# A minibinder against Cryptococcus glucosamine 6-phosphate N-acetyltransferase

The binder covered a surface of Cryptococcus glucosamine 6-phosphate N-acetyltransferase made up of short helices, the loop between them and a neighbouring pair of strands. Hydrophobic side chains lay there among serines, threonines, glutamines and a few charged groups. The binder was a 72-residue minibinder with two helices, both of which met the target. All structures and binding effects described here were computed, and none was measured.

Target sequence: MASHNLDLLFDPSIIPAPVQDSLGDDLYLRPLASTDFSRGHFELLSVLTVAPTQSPSAYKDIFDEMKAAGNVYFTIVIVHRQTDQLVACGSLIVERKFLRNAGLVGHIEDIAVSKSMQGRKLGLKIINTLEDVGRARGCYKIILDCSDKNIPFYEKCGFKHKEFQMVRYMAEPADGRVQTPSKL

Starting binder sequence: SKLSEERKAEIRELIAALKERLARLEKKLEEAKEELKKTGDEKKYEKLKDFLEAFMEVVRKFIARAEKKLAQ

Predicted structure:
């Protein structure tokens, strides 16, 4: 019933205890578990883009890789108790720099909330929790990328619009062919 | 591009796991129906049913997309 026997991505003690109180009796928040494929992790991520298609064994391998990196990947999930389904998730990725007195920068990525849970402010709760994890980890700033439509939302969360993302898609390797950019 | 046999095997494993997950959600719905019979709490049942049906619909769509990709 509880999460205490799960193989978790990171030690949950870094997550502030009051976060659980804010979720209500039907939800709880924890680090990603190696078994969360079975709780709908890919289905949840499908709200962001094309659904992932890795096998369950590949999922476990990727989880183990992330866990072995240690203190880099902080993916959290919100679980619906009665159904044991993931209903929200988000990741913090911690970048070590030599700049800023060997500073740490937290990158928020992949915030997803199930349509079944709209109106519960779970996206905000994920963001606030990831900021608290980043603070506890020692990050001197937290950054993210978002679409123009989401700028007002993140400004209400306390972020400031500062820079633009530049993207270059890698060419397809092998045989010398260059990947033709499609849409996006 | 064309899927390798290794990639097809991964997708088959994914589909099998999703079907197993769908069956588990269906079982939870049946359990909720039995709990309704015992408690008579129709509001609790309807809320849980709506939740489970929403999840099952997403899983069915995911299966369909994975099967279509496998058929390429």
């Amino acid at each position: 019933m509880a999460s205490h026997n799960l193989d978790l991505l990171f030690d949950p003690s870094i997550i502030p205890a009051p976060v659980q109180d804010s979720l209500g009796d039907d939800l709880y928040l924890r680090p990603l578990a190696s078994t969360d494929f079975s709780r709908g992790h890919f289905e949840l991520l499908s709200v962001l883009t094309v659904a992932p298609t890795q096998s369950p064994s590949a999922y476990k391998d990727i989880f183990d890789e992330m866990k072995a990196a240690g203190n880099v990947y902080f993916t959290i999930v919100i679980v619906h108790r009665q159904t044991d389904q993931l209903v929200a998730c988000g990741s913090l990725i911690v970048e070590r720099k030599f700049l800023r007195n060997a500073g740490l920068v937290g990158h928020i990525e992949d915030i997803a909330v199930s349509k079944s849970m709209q109106g519960r402010k779970l996206g905000l709760k994920i963001i606030n929790t990831l900021e608290d994890v980043g603070r506890a980890r020692g990050c001197y700033k937290i950054i993210l990328d978002c679409s123009d439509k989401n700028i007002p939302f993140y400004e209400k969360c306390g972020f400031k619009h500062k820079e633009f993302q530049m993207v270059r898609y890698m060419a397809e390797p092998a045989d010398g062919r260059v990947q033709t950019p499609s849409k996006l | 591009s064309k899927l390798s046999e290794e990639r097809k095997a991964e997708i088959r494993e994914l589909i099998a796991a999703l079907k197993e997950r769908l069956a588990r959600l269906e079982k939870k719905l049946e359990e909720a129906k039995e709990e309704l019979k015992k408690t008579g709490d129709e509001k609790k049942y309807e809320k849980l049913k709506d939740f489970l049906e929403a999840f099952m619909e997403v899983v069915r769509k995911f299966i369909a997309r994975a099967e279509k990709k496998l058929a390429q």

In the starting model, binder helix 1 ran from target T53 and S55, past F37, to Q85 and T83. Helix 2 returned from target Q82 and H80, across E43, to F42 and P52. Each trial was made on, and compared with, the best design up to that point, called the template.

## 1. K69T

The first change replaced K69, a lysine late in helix 2 that only grazed target T53. K69T was predicted to have essentially no effect on binding. The threonine made no lasting contact with the target, which suggested that the lysine's glancing touch had been worth little. The starting design remained the template.

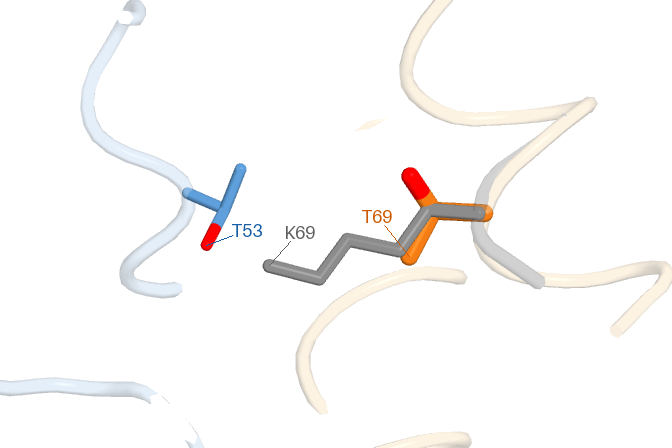
K69T beside target T53, with the old side chain in gray, the new one in orange and target residues in blue. Only one of the repeated predictions is pictured each time, with dashes for its possible hydrogen bonds; the text counts only contacts that most of the models share.

## 2. V59H

Binder V59, in the middle of helix 2, rested against target E43. The V59H variant was predicted to leave the binder less able to bind the target, and it was dropped. It could not be placed reliably on the target, so its contacts were unknown. Histidine is larger and more polar than valine, and its ring may not have fitted the space beside E43.

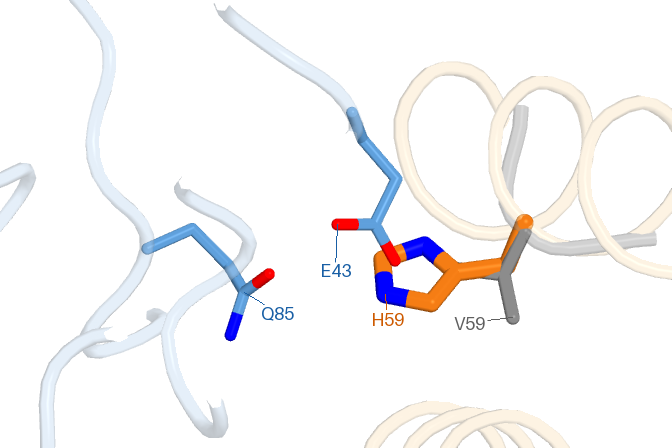
V59H with target E43 and Q85.

## 3. F51A

This change removed the ring of F51 in helix 2, which lay against target H80, S116 and M117. Under F51A, the predicted interaction with the target was largely unaffected. The alanine just brushed target H80 and T83, while binder R7 and V59 lost their packing against target T53 and E43, respectively. The aromatic ring therefore seemed dispensable despite the surface it covered. The template kept F51.

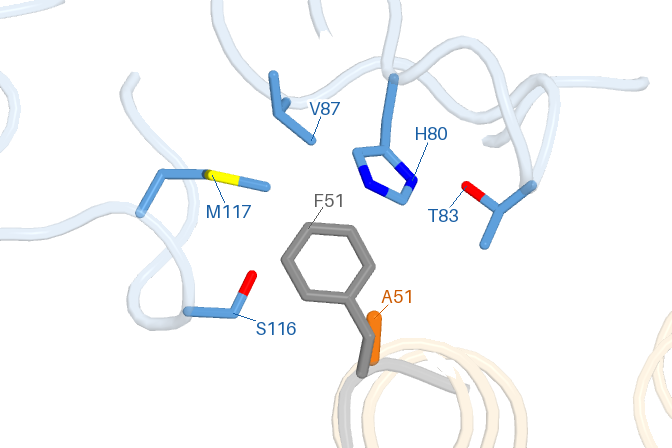
F51A with target H80, T83, V87, S116 and M117.

## 4. E10D

E10, early in helix 1, leaned on target S55, and the change to aspartate shortened it by a methylene. Modelled binding under E10D was preserved. D10 met the same serine and had the same charge, so the extra length of glutamate was apparently unnecessary. The template did not change.

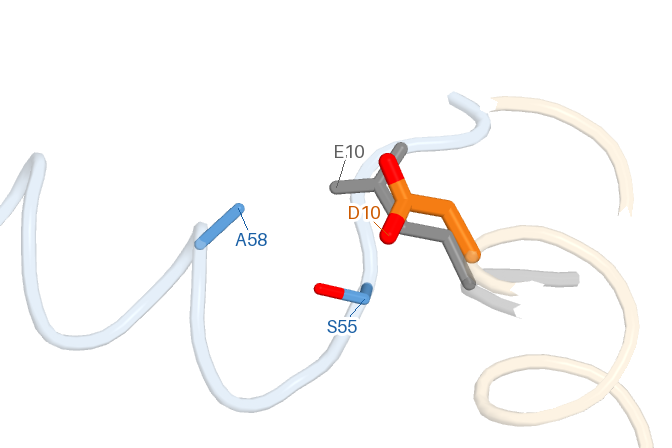
E10D with target S55 and A58.

## 5. R21H and R65Q

Two arginines were replaced together. R21, in helix 1, lay along target S38 and R39, formed a salt bridge with E43 and hydrogen-bonded to Q85. R65, in helix 2, skimmed target S46 and A51. The pair was flagged for a predicted affinity gain and became the template.

H21 hydrogen-bonded to both target E43 and Q85 and also sat against Q85, while Q65 kept only a faint touch on A51. Elsewhere, binder F51 picked up target T83, binder F55 left T83 and V87, and binder E13 lost its hydrogen bond to target S57. A compact histidine may have linked E43 and Q85 without bringing a long cationic chain alongside target R39. Neither change was tested alone, however, so the gain could not be assigned to either.

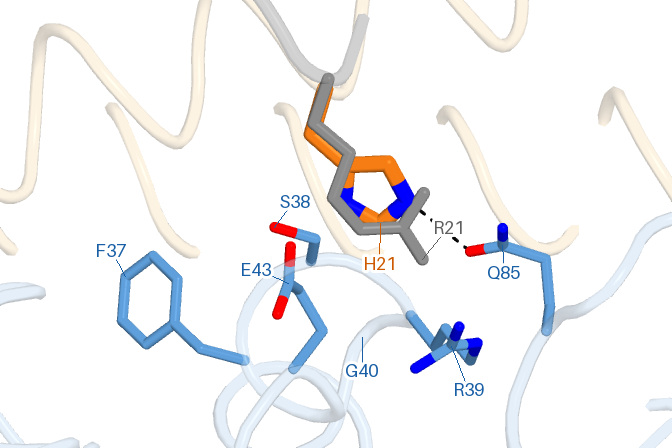
R21H with target F37, S38, R39, G40, E43 and Q85.

## 6. A17V

A17, in helix 1, set its methyl group against target F37. The A17V mutant was expected to bind less avidly than the template and was not kept. Modelling gave no dependable arrangement of the complex. One plausible reading was that the helix approached F37 too closely to accept a branched side chain, though valine also suits helices less well than alanine.

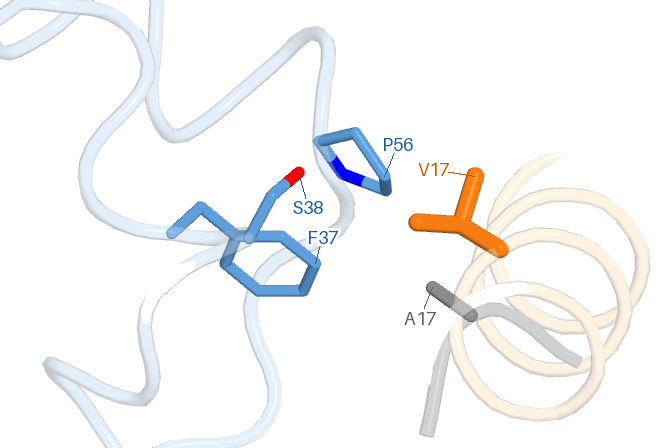
A17V with target F37, S38 and P56.

## 7. E13D

This change shortened E13 in helix 1, which lay over target S55 and P56. The computed effect of E13D on binding was negligible. D13 only just reached those residues, and binder F55 gained contact with target E43. Close packing at position 13 seemed to matter little in this template, which kept its glutamate.

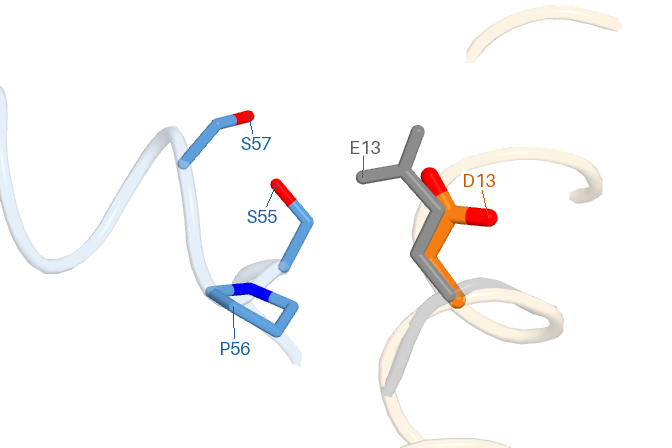
E13D with target S55, P56 and S57.

## 8. E10Y

Binder E10, still resting on target S55, was changed to tyrosine. The variant was predicted to be less able to bind the target, and E10 stayed. Y10 also rested on S55, binder E13 gained hydrogen bonds to target S55 and S57, and binder A17 gained contact with target P56. These contacts did not explain the loss. Since aspartate had been tolerated, the position may have preferred a smaller or acidic side chain.

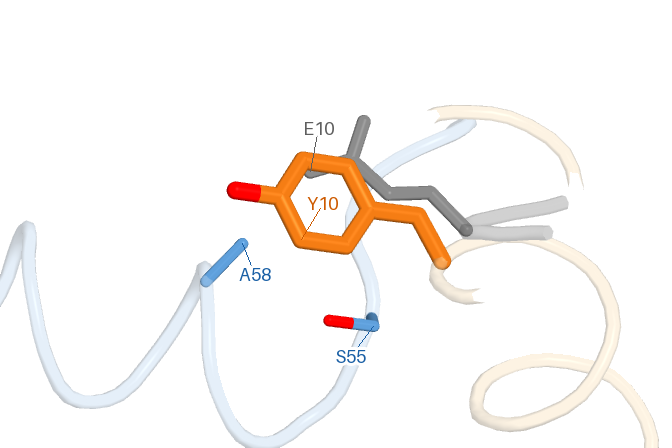
E10Y with target S55 and A58.

## 9. A54G

A54, in helix 2, made marginal contact with target S116, and the change to glycine removed its methyl group. Under A54G, the interaction was computed to be about the same. G54 had no persistent target contact, while binder A17 gained one with target P56. The methyl apparently contributed little, and glycine's usual cost to a helix did not show in the outcome. The template retained alanine.

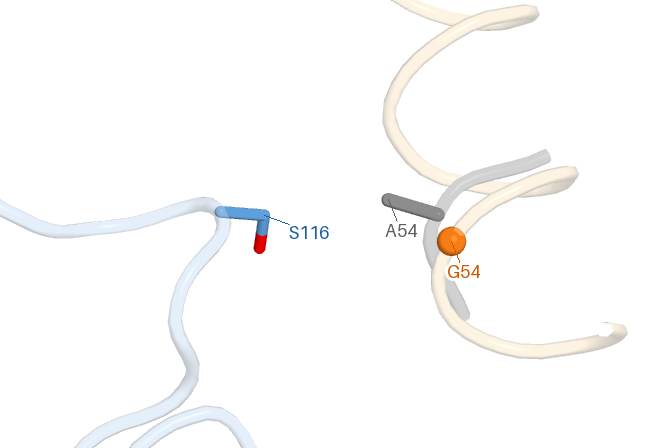
A54G with target S116.

## 10. S1M and L52H

S1, at the binder's N-terminus, had no regular contact with the target, whereas L52 in helix 2 sat against target T83. With S1M and L52H together, predicted binding was impaired, and neither was carried forward. M1 lightly touched target E172. H52 still met T83, but binder K28 no longer did. A polar ring in place of leucine may have disturbed the packing around T83, although the trial could not separate the two changes.

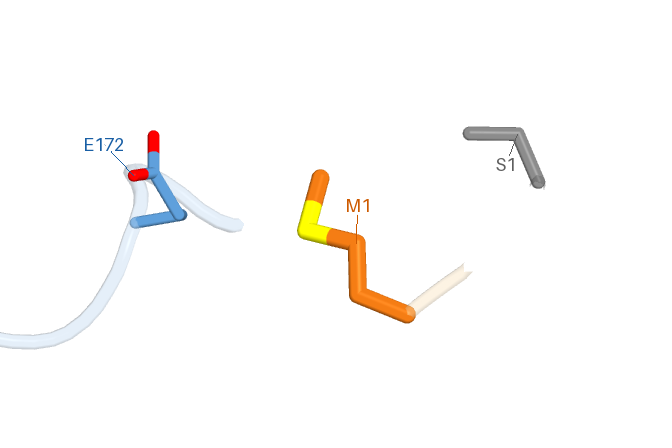
S1M with target E172, shown with the old binder laid onto the new pose.

## 11. K2E

This change reversed the charge of K2, which lay in the binder's N-terminal loop and grazed target D175. K2E was flagged as probably neutral for predicted affinity. E2 formed no stable contact with the target. The lysine's brush with an acidic residue had presumably been too fleeting to matter, and the template was left as it was.

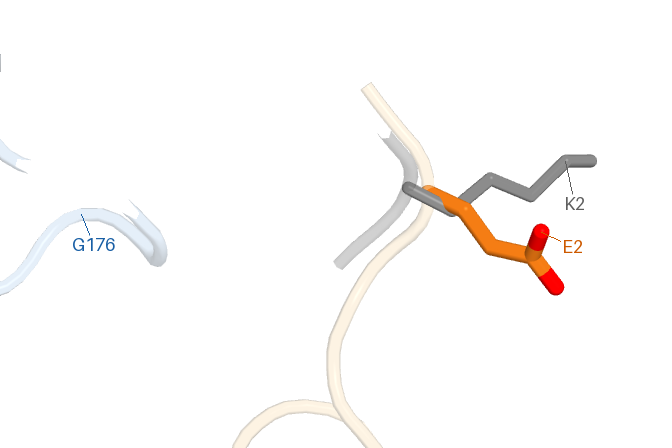
K2E with target G176.

## 12. F51L

Binder F51, which in this template contacted target H80, T83, V87 and M117, was changed to leucine. The mutant was expected to bind more avidly than the template, and it took over that role. L51 kept H80 and M117, and binder F55, a helical turn away, regained target T83 and V87.

Leucine may have covered the patch while leaving its neighbour more room. That reading also fitted the neutral F51A result on the earlier template, since alanine would have freed space but covered little itself.

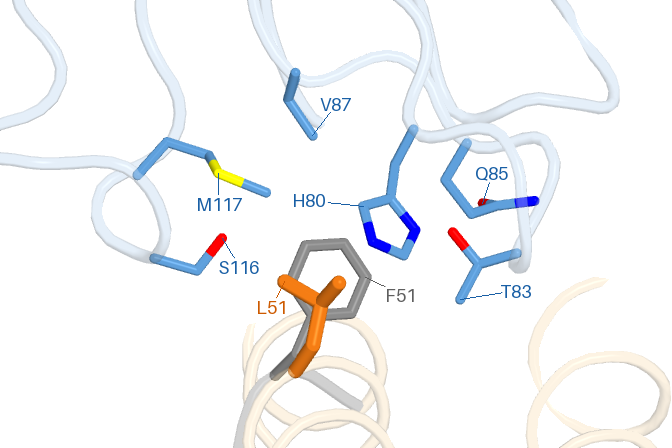
F51L with target H80, T83, Q85, V87, S116 and M117.

## 13. F55R

F55, in helix 2, lay against target T83, Q85 and V87, and this change exchanged it for arginine. F55R was predicted to be strongly favorable, and the variant became the template.

R55 lay along target E43 and hydrogen-bonded to Q85 and to the backbone of L86. Binder E13 also gained hydrogen bonds to target S55 and S57, including the S57 backbone. Binder R7 lost its hydrogen bond to target T53, and binder L51 left target M117. The gain probably arose because arginine could satisfy polar groups that a phenyl ring could only cover. The nearby negative charge of E43 may have helped, although no salt bridge was seen.

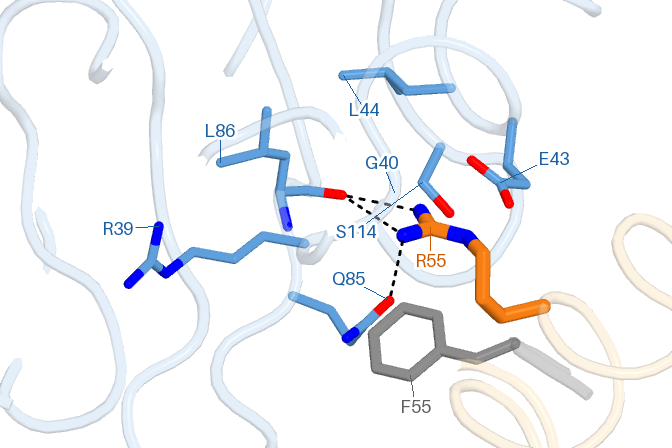
F55R with target R39, G40, E43, L44, Q85, L86 and S114.

## 14. R7E

R7, early in helix 1, now lay against target R177, placing like charges close together. The change to glutamate was predicted to leave the binder just as able to bind the target. E7 formed a salt bridge with R177 and binder R55 gained a hydrogen bond to the backbone of target R39, while binder F62 lost target P52. A charge pair at the edge of the interface may have been too exposed to water to add much. The template kept R7.

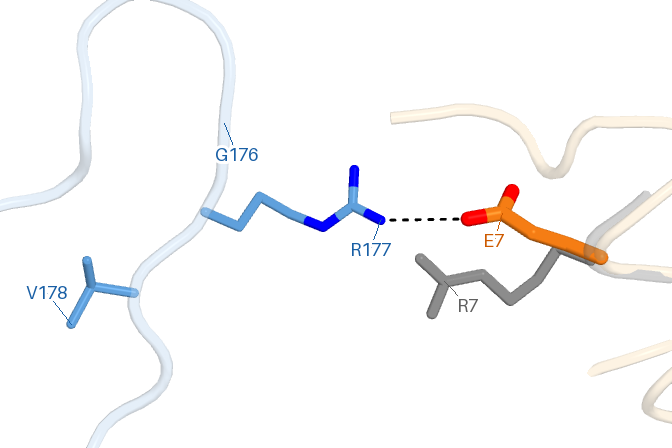
R7E with target G176, R177 and V178.

## 15. L18N

L18, in helix 1, made only slight contact with target E43 and was changed to asparagine. Under L18N, the predicted interaction was strongly disfavored, and the change was discarded. No trustworthy bound model emerged. So slight a contact did not account for the loss. The leucine may instead have supported the binder's own hydrophobic core, a role that suits the polar, weakly helix-forming asparagine poorly.

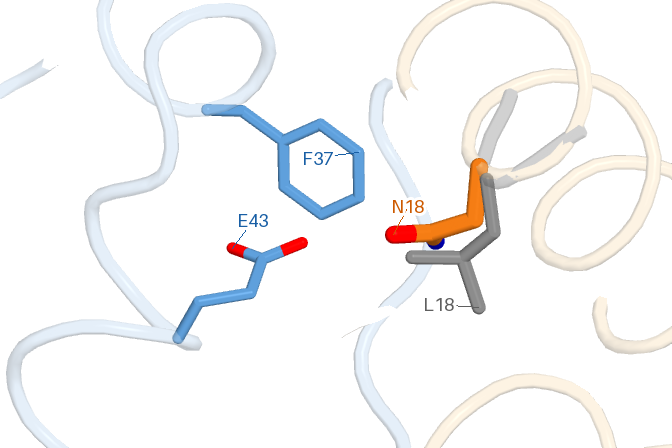
L18N with target F37 and E43, shown with the variant laid onto the earlier design's pose.

## The final design

The best design came from trial 13 and carried R21H, F51L, F55R and R65Q. It was predicted to bind far better than the starting design, and its interface was modelled with confidence.

Final binder sequence: SKLSEERKAEIRELIAALKEHLARLEKKLEEAKEELKKTGDEKKYEKLKDLLEARMEVVRKFIAQAEKKLAQ

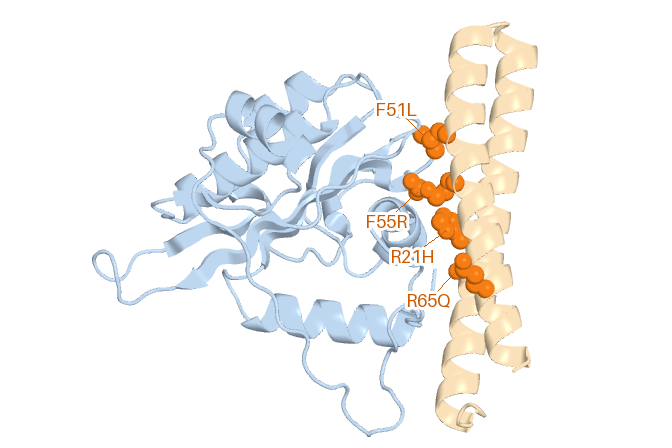
The whole final complex, with the target in pale blue, the binder in pale orange and the side chains that differ from the start as orange spheres.

## What the predictions favored on this target

The predictions favored hydrogen-bonding side chains facing target E43, Q85 and the L86 backbone. Binder R55 gave the clearest gain. H21 bonded to E43 and Q85 in the same region, though it was only tested together with Q65.

Hydrophobic contacts surrounded this polar centre. Leucine was preferred to phenylalanine at binder position 51, facing target H80, and small nonpolar residues suited position 17 against target F37 and position 59 against E43. Binder L14 on target F37 and T53, and binder F62 on target F42, A51 and P52, also carried the modelled interface but were never varied.

The changes to avoid were a polar residue at binder position 18, bulkier ones at 17 and 59, tyrosine at 10 and, less certainly, histidine at 52. Changes tried at positions 2, 7, 13, 54 and 69 made little predicted difference, even when one created a salt bridge.